The nanobody in this case covers a patch of β-strands and adjoining loops near the amino terminus of PA-IIL, a bacterial fucose-binding lectin. The structures and binding effects described here are plausible, but all are computed rather than measured.

Target: MAKQGVFTLPANISFGVTAYANSQYTETLTVLVDGVSKGTFSGTGANEVSLGHKVFNSGKGAIQVTVSAHGSASDLVSTQVVLGGKANFALLASEDGGDGDYNDCVAILNWAIG

Starting nanobody: QVQLVESGGGLVQSGDSLRLSCTASGRTFKFNNMGWYRQAPGKRRELVADILGKNYILYADSVKGRFTISRDNTKDTVYLQMNSLKPEDTAVYYCNAFSFEVMEDYWGKGTQVTVSS

Here is the predicted structure of the unmutated complex.
Amino acid sequence: MAKQGVFTLPANISFGVTAYANSQYTETLTVLVDGVSKGTFSGTGANEVSLGHKVFNSGKGAIQVTVSAHGSASDLVSTQVVLGGKANFALLASEDGGDGDYNDCVAILNWAIG
Amino acid sequence: QVQLVESGGGLVQSGDSLRLSCTASGRTFKFNNMGWYRQAPGKRRELVADILGKNYILYADSVKGRFTISRDNTKDTVYLQMNSLKPEDTAVYYCNAFSFEVMEDYWGKGTQVTVSS
């Protein structure tokens, strides 16, 4: 079983993170770089409410993204794709209930930027 | 090669405490994350608690406030203090560790925890 919410990026680059919520609970998405929390996105709402976007430095390249709702860990699914041989995306979705649609928090990581 | 060895499981009564421990051996690389999952008969394996990186901690809703995870970073050992145990906590508890160096999970063989009424 592959670990979800973990990504290896090139070292010392900027990457973007954009997040959305579809939940009555407050969704909190946390980005860890090299095991240290570097920022969070938080909010609630229906219909793909934007939680904003932020830019991070990849440090040594060990990136982990987690989601919690009402103080408890959400179940994650994630993958990484490369488009056109150059455009990198890491995609993540979370489920904090039992309905299994995995849309409670949705995030896109992308690099290179700038 | 890499082995995760759990200890501390057993049969206890409702309201008792248990402390689980898990030590990694067999390799020199360090684990970035260590944690605990459990599986009861007829249920999917679920997260109990996880330590990500240095000290970022997650708990499942069902154990929050009763269980405490901790880690000895010098020994690649993770602990789970389980207080106020309930029959619903009956499960096999699995140690889990993840390494970015190899991008792999490792799992222990599990330790049985049984909580009687």

Numbering is sequential along each chain. The binder's CDR3 lies over target K3, V6 and A62, while CDR2 reaches T30, L32, Q64, T66 and A73. Every replacement is made in the binder and compared with the best design so far, the parent sequence.

## Trial 1: F100V

Predicted engagement of the target by the F100V variant wanes. The CDR3 phenylalanine packs on target V6, A62 and I63, whereas valine touches D34 and K60. New contacts elsewhere, including a salt bridge from binder R44 to target D75, apparently cannot compensate for vacating the nonpolar patch.

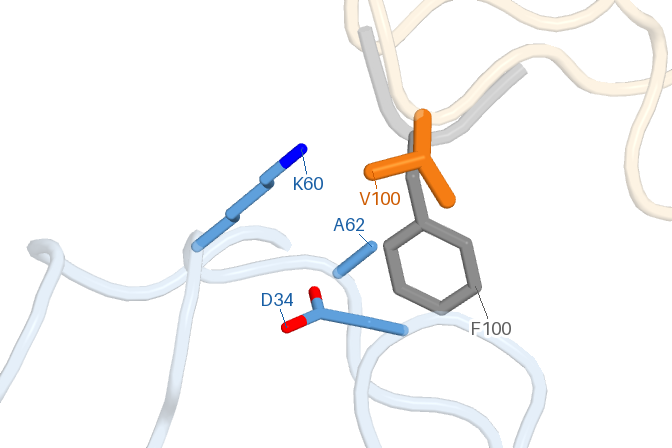
F100V near target D34, K60 and A62, with the old binder laid onto the new pose (old side chain gray, new orange, target blue). In every panel, a dashed line is a polar contact in that particular model; a bond that most other predictions lack is treated as absent in the text.

## Trial 2: N33L and L58F

N33L with L58F is computed to be strongly unfavorable for binding, and no reliable pose emerges. Leucine cannot reproduce the hydrogen bond from CDR1 N33 to target Q64, and phenylalanine may crowd the place where L58 meets target T66 and A73. Either could be responsible.

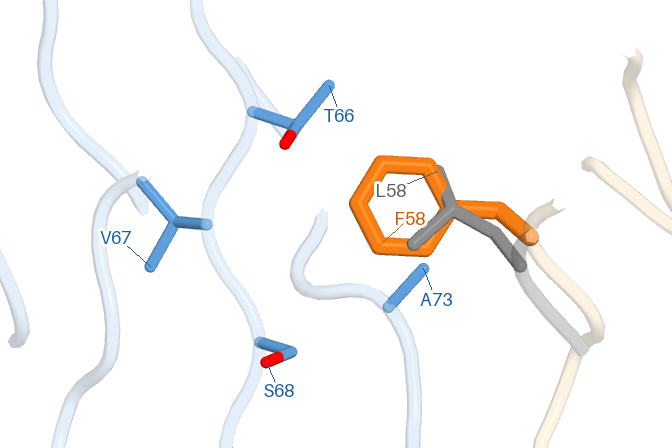
L58F beside target T66, V67, S68 and A73.

## Trial 3: Y56N and Y59F

For Y56N with Y59F, the predicted verdict is a loss. Y56 packs on target T30 and L32 and hydrogen-bonds to T30; asparagine keeps only L32. F59 merely grazes target S72, losing the backbone hydrogen bond to A73. That bond needs no tyrosine hydroxyl, so the loop has probably shifted.

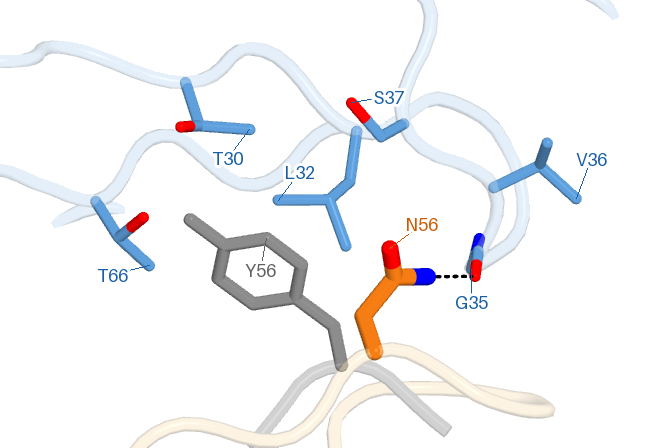
Y56N among target T30, L32, S37 and T66.

## Trial 4: N33T and L52G

Modelled engagement falls sharply with N33T and L52G, leaving no dependable complex. Both parent residues contact target Q64, N33 by a hydrogen bond and L52 by packing. Altering them together may strip Q64 of its partners.

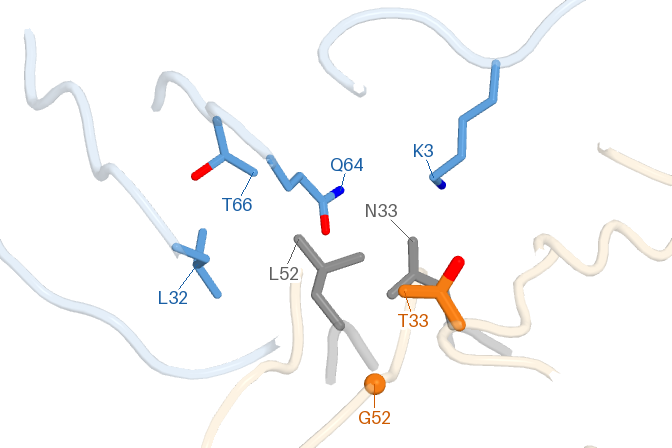
N33T and L52G near target K3, L32, Q64 and T66.

## Trial 5: F100N and D105Q

F100N with D105Q is predicted to be highly unfavorable, and the binder cannot be placed with confidence. A small polar amide replaces the ring on target V6, A62 and I63, while position 105 loses its negative charge beside target K3. Both changes plausibly cost.

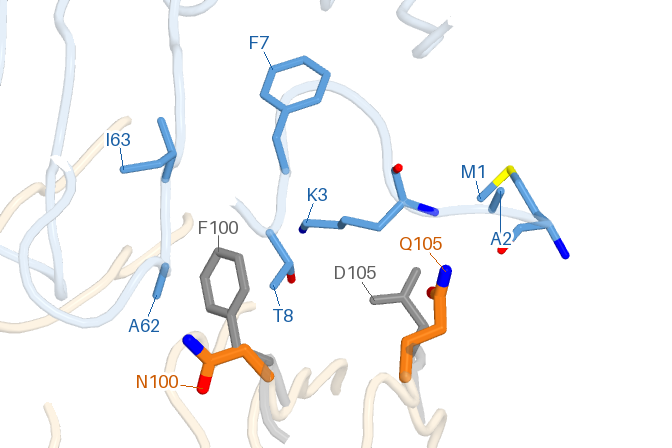
F100N and D105Q laid onto the earlier pose, near target K3, A62 and I63.

## Trial 6: F100N and M103F

The computed verdict on F100N with M103F is a large loss, without a credible pose. M103 only brushes target V6 and T8, and a ring there evidently does not make up for the one removed from position 100.

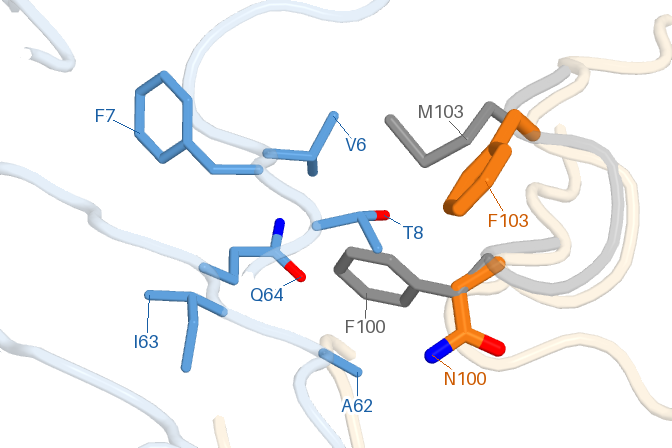
F100N and M103F laid onto the earlier pose, near target V6, T8 and A62.

## Trial 7: Y56W and F98S

Expected engagement drops steeply with Y56W and F98S, and the pose becomes uncertain. Serine cannot supply F98's packing on target K3 and V6, and tryptophan may be too broad for the site at target T30 and L32.

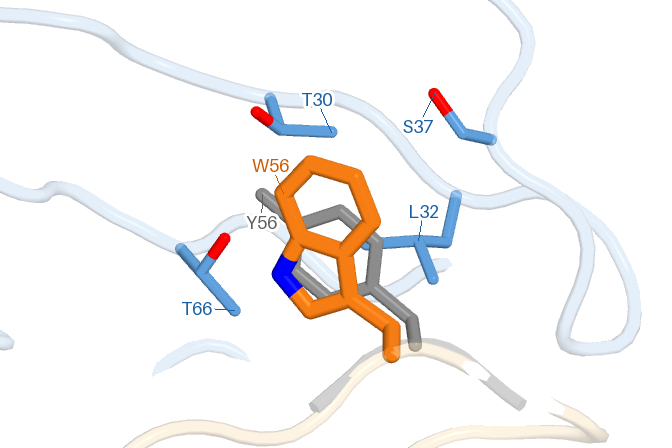
Y56W beside target T30, L32, S37 and T66.

## Trial 8: Y56W and M103L

Y56W with M103L is modelled as very unfavorable, again without a trustworthy complex. Since M103 makes little contact, suspicion falls on the bulky tryptophan shared with the previous trial, although it is never tested alone.

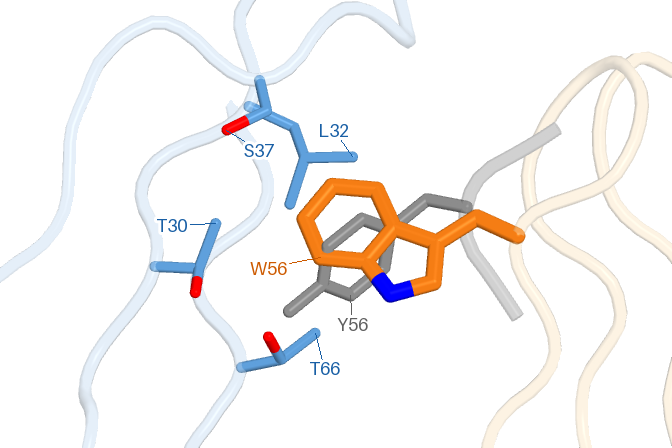
Y56W with target T30, L32, S37 and T66.

## Trial 9: L52I

For L52I, the predicted verdict is a gain. Isoleucine packs on target Q64 just as leucine does, so that contact does not explain the result. Nearby, binder Y56 gains packing and a hydrogen bond with target T66, although binder D61 loses a backbone bond to target S72. Branching closer to the backbone may seat CDR2 better. L52I enters the parent sequence.

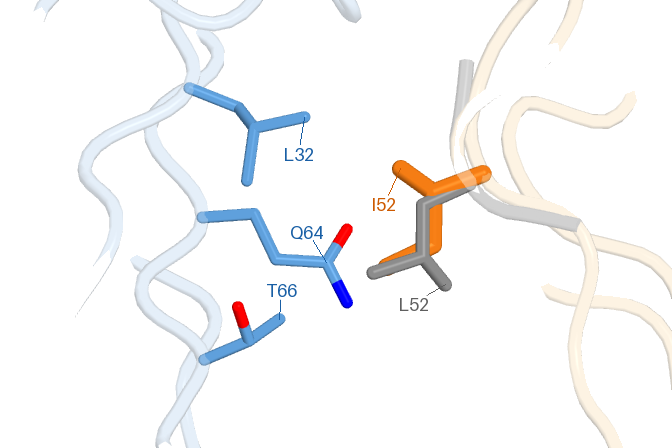
L52I beside target L32, Q64 and T66.

## Trial 10: N33P and Y56H

Computed engagement intensifies with N33P and Y56H. Proline gives up the hydrogen bond to target Q64 and packs on K3. Histidine loses the bond to target T30, but keeps the one to T66 and packs on T30, L32 and T66, as might suit a compact polar ring. Binder I52 now also reaches target L32, and M103 settles on target V6 and F7. Credit cannot be divided, and both replacements are carried forward.

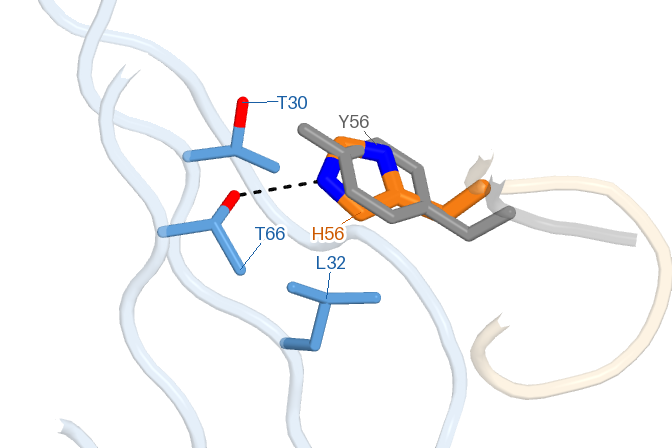
Y56H against target T30, L32 and T66.

## Trial 11: P33T and D50R

P33T with D50R is expected to be strongly unfavorable, and yields no convincing pose. P33 packs on target K3, with which D50 forms a salt bridge. Arginine would set a positive charge against that lysine, a likely penalty, though losing proline may also matter.

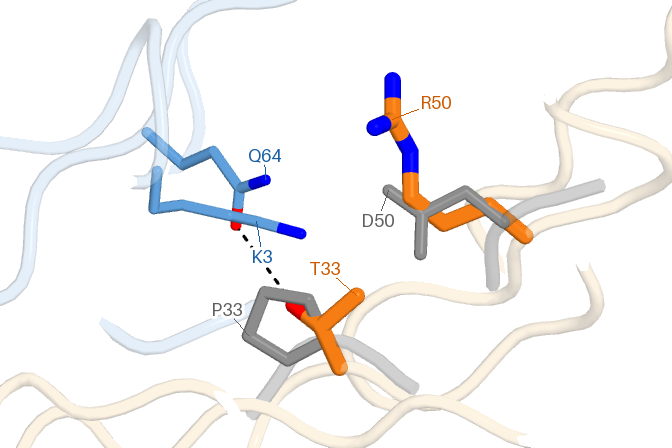
P33T and D50R near target K3 and Q64.

## Trial 12: I52L

The modelled verdict on restoring leucine, I52L, is a loss. Isoleucine packs on target L32 and Q64, whereas leucine now meets T66 instead. The two isomers rank the same way in both backgrounds, suggesting that shape matters beyond hydrophobicity.

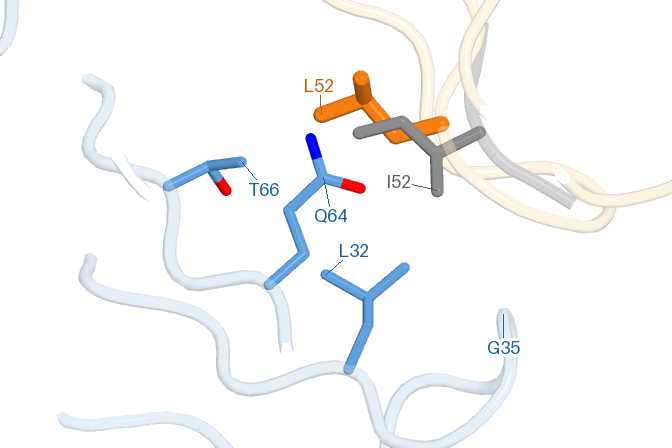
I52L among target L32, G35, Q64 and T66.

## Trial 13: F98D and F100M

Predicted engagement declines greatly with F98D and F100M, and no firm pose remains. CDR3 loses both rings that cover target V6. An aspartate near target K3 and a flexible methionine seem poor substitutes for that broad packing.

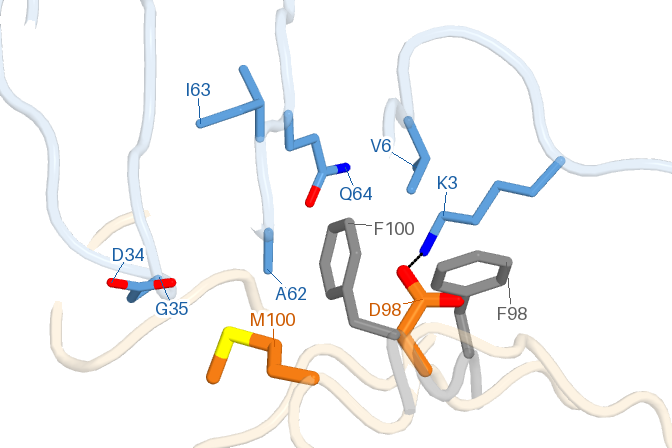
F98D and F100M near target K3, V6, A62 and I63.

## Trial 14: I52N and F98H

I52N with F98H is computed to be very unfavorable, with no reliable placement. Polar groups replace the hydrocarbon lying on target L32 and Q64, and on K3 and V6. Burying them may cost more than it returns.

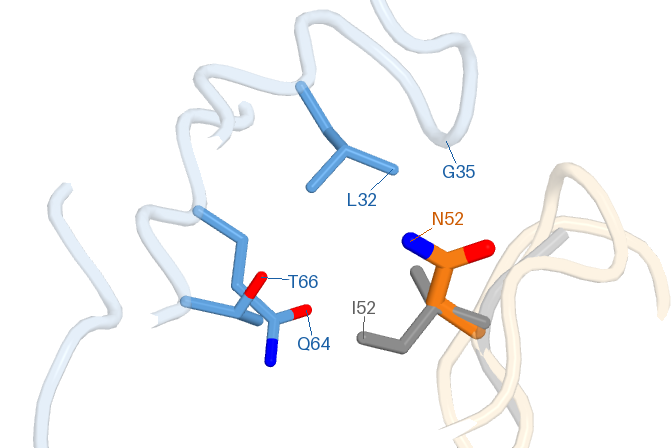
I52N laid onto the earlier pose, near target L32, Q64 and T66.

## Trial 15: F100N

For F100N alone, the predicted verdict is a large loss. Asparagine keeps target A62 but loses V6 and I63. Binder P33 and F98 also lose target K3, and M103 loses V6, despite new hydrogen bonds to K3 from binder Y37 and N96. The ring appears to support neighboring contacts, and its removal could account for trials 5 and 6.

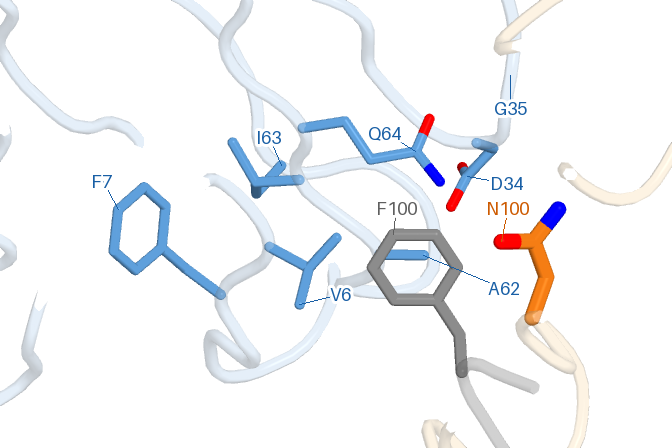
F100N near target V6, A62, I63 and Q64.

## Trial 16: F100Y and D105E

Modelled engagement intensifies with F100Y and D105E. Tyrosine leaves target V6 and I63, keeps A62, adds packing on D34, G35 and Q64, and hydrogen-bonds to Q64. It retains a ring while offering a hydroxyl to a partly polar surface. Glutamate keeps the negative charge and packs on target K3, replacing aspartate's bond to the K3 backbone. Both are kept, their separate contributions unresolved.

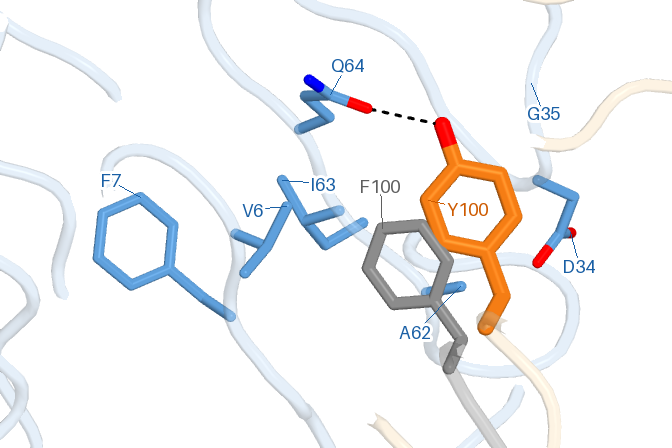
F100Y among target D34, G35, A62 and Q64.

## What the target favors

The best design carries N33P, L52I, Y56H, F100Y and D105E. It is predicted to bind far better than the start, with a confidently modelled interface.

Final nanobody: QVQLVESGGGLVQSGDSLRLSCTASGRTFKFNPMGWYRQAPGKRRELVADIIGKNHILYADSVKGRFTISRDNTKDTVYLQMNSLKPEDTAVYYCNAFSYEVMEEYWGKGTQVTVSS

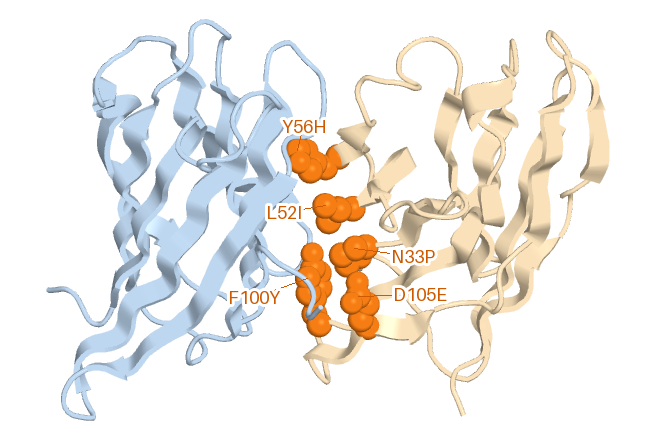
The final complex, with the target pale blue, the binder pale orange and the replaced side chains as orange spheres.

The predictions favor aromatic residues in CDR3: phenylalanine at 98 on target K3 and V6, and tyrosine or phenylalanine at 100 by target A62. In CDR2 they favor isoleucine at 52 against target L32, and a modest polar ring at 56 that can hydrogen-bond to target T66. Binder L58 on target T66, M103 along target V6 to T8, the Y59 backbone bond to target A73, and D61 on target S72 complete the main footprint. Around target K3, they favor proline at 33 and an acidic residue at 105.

The clearest thing to avoid is a small side chain at 100. Evidence from paired replacements also argues, less firmly, against tryptophan at 56, polar residues at 52 or 98, and a positive charge at 50 facing target K3.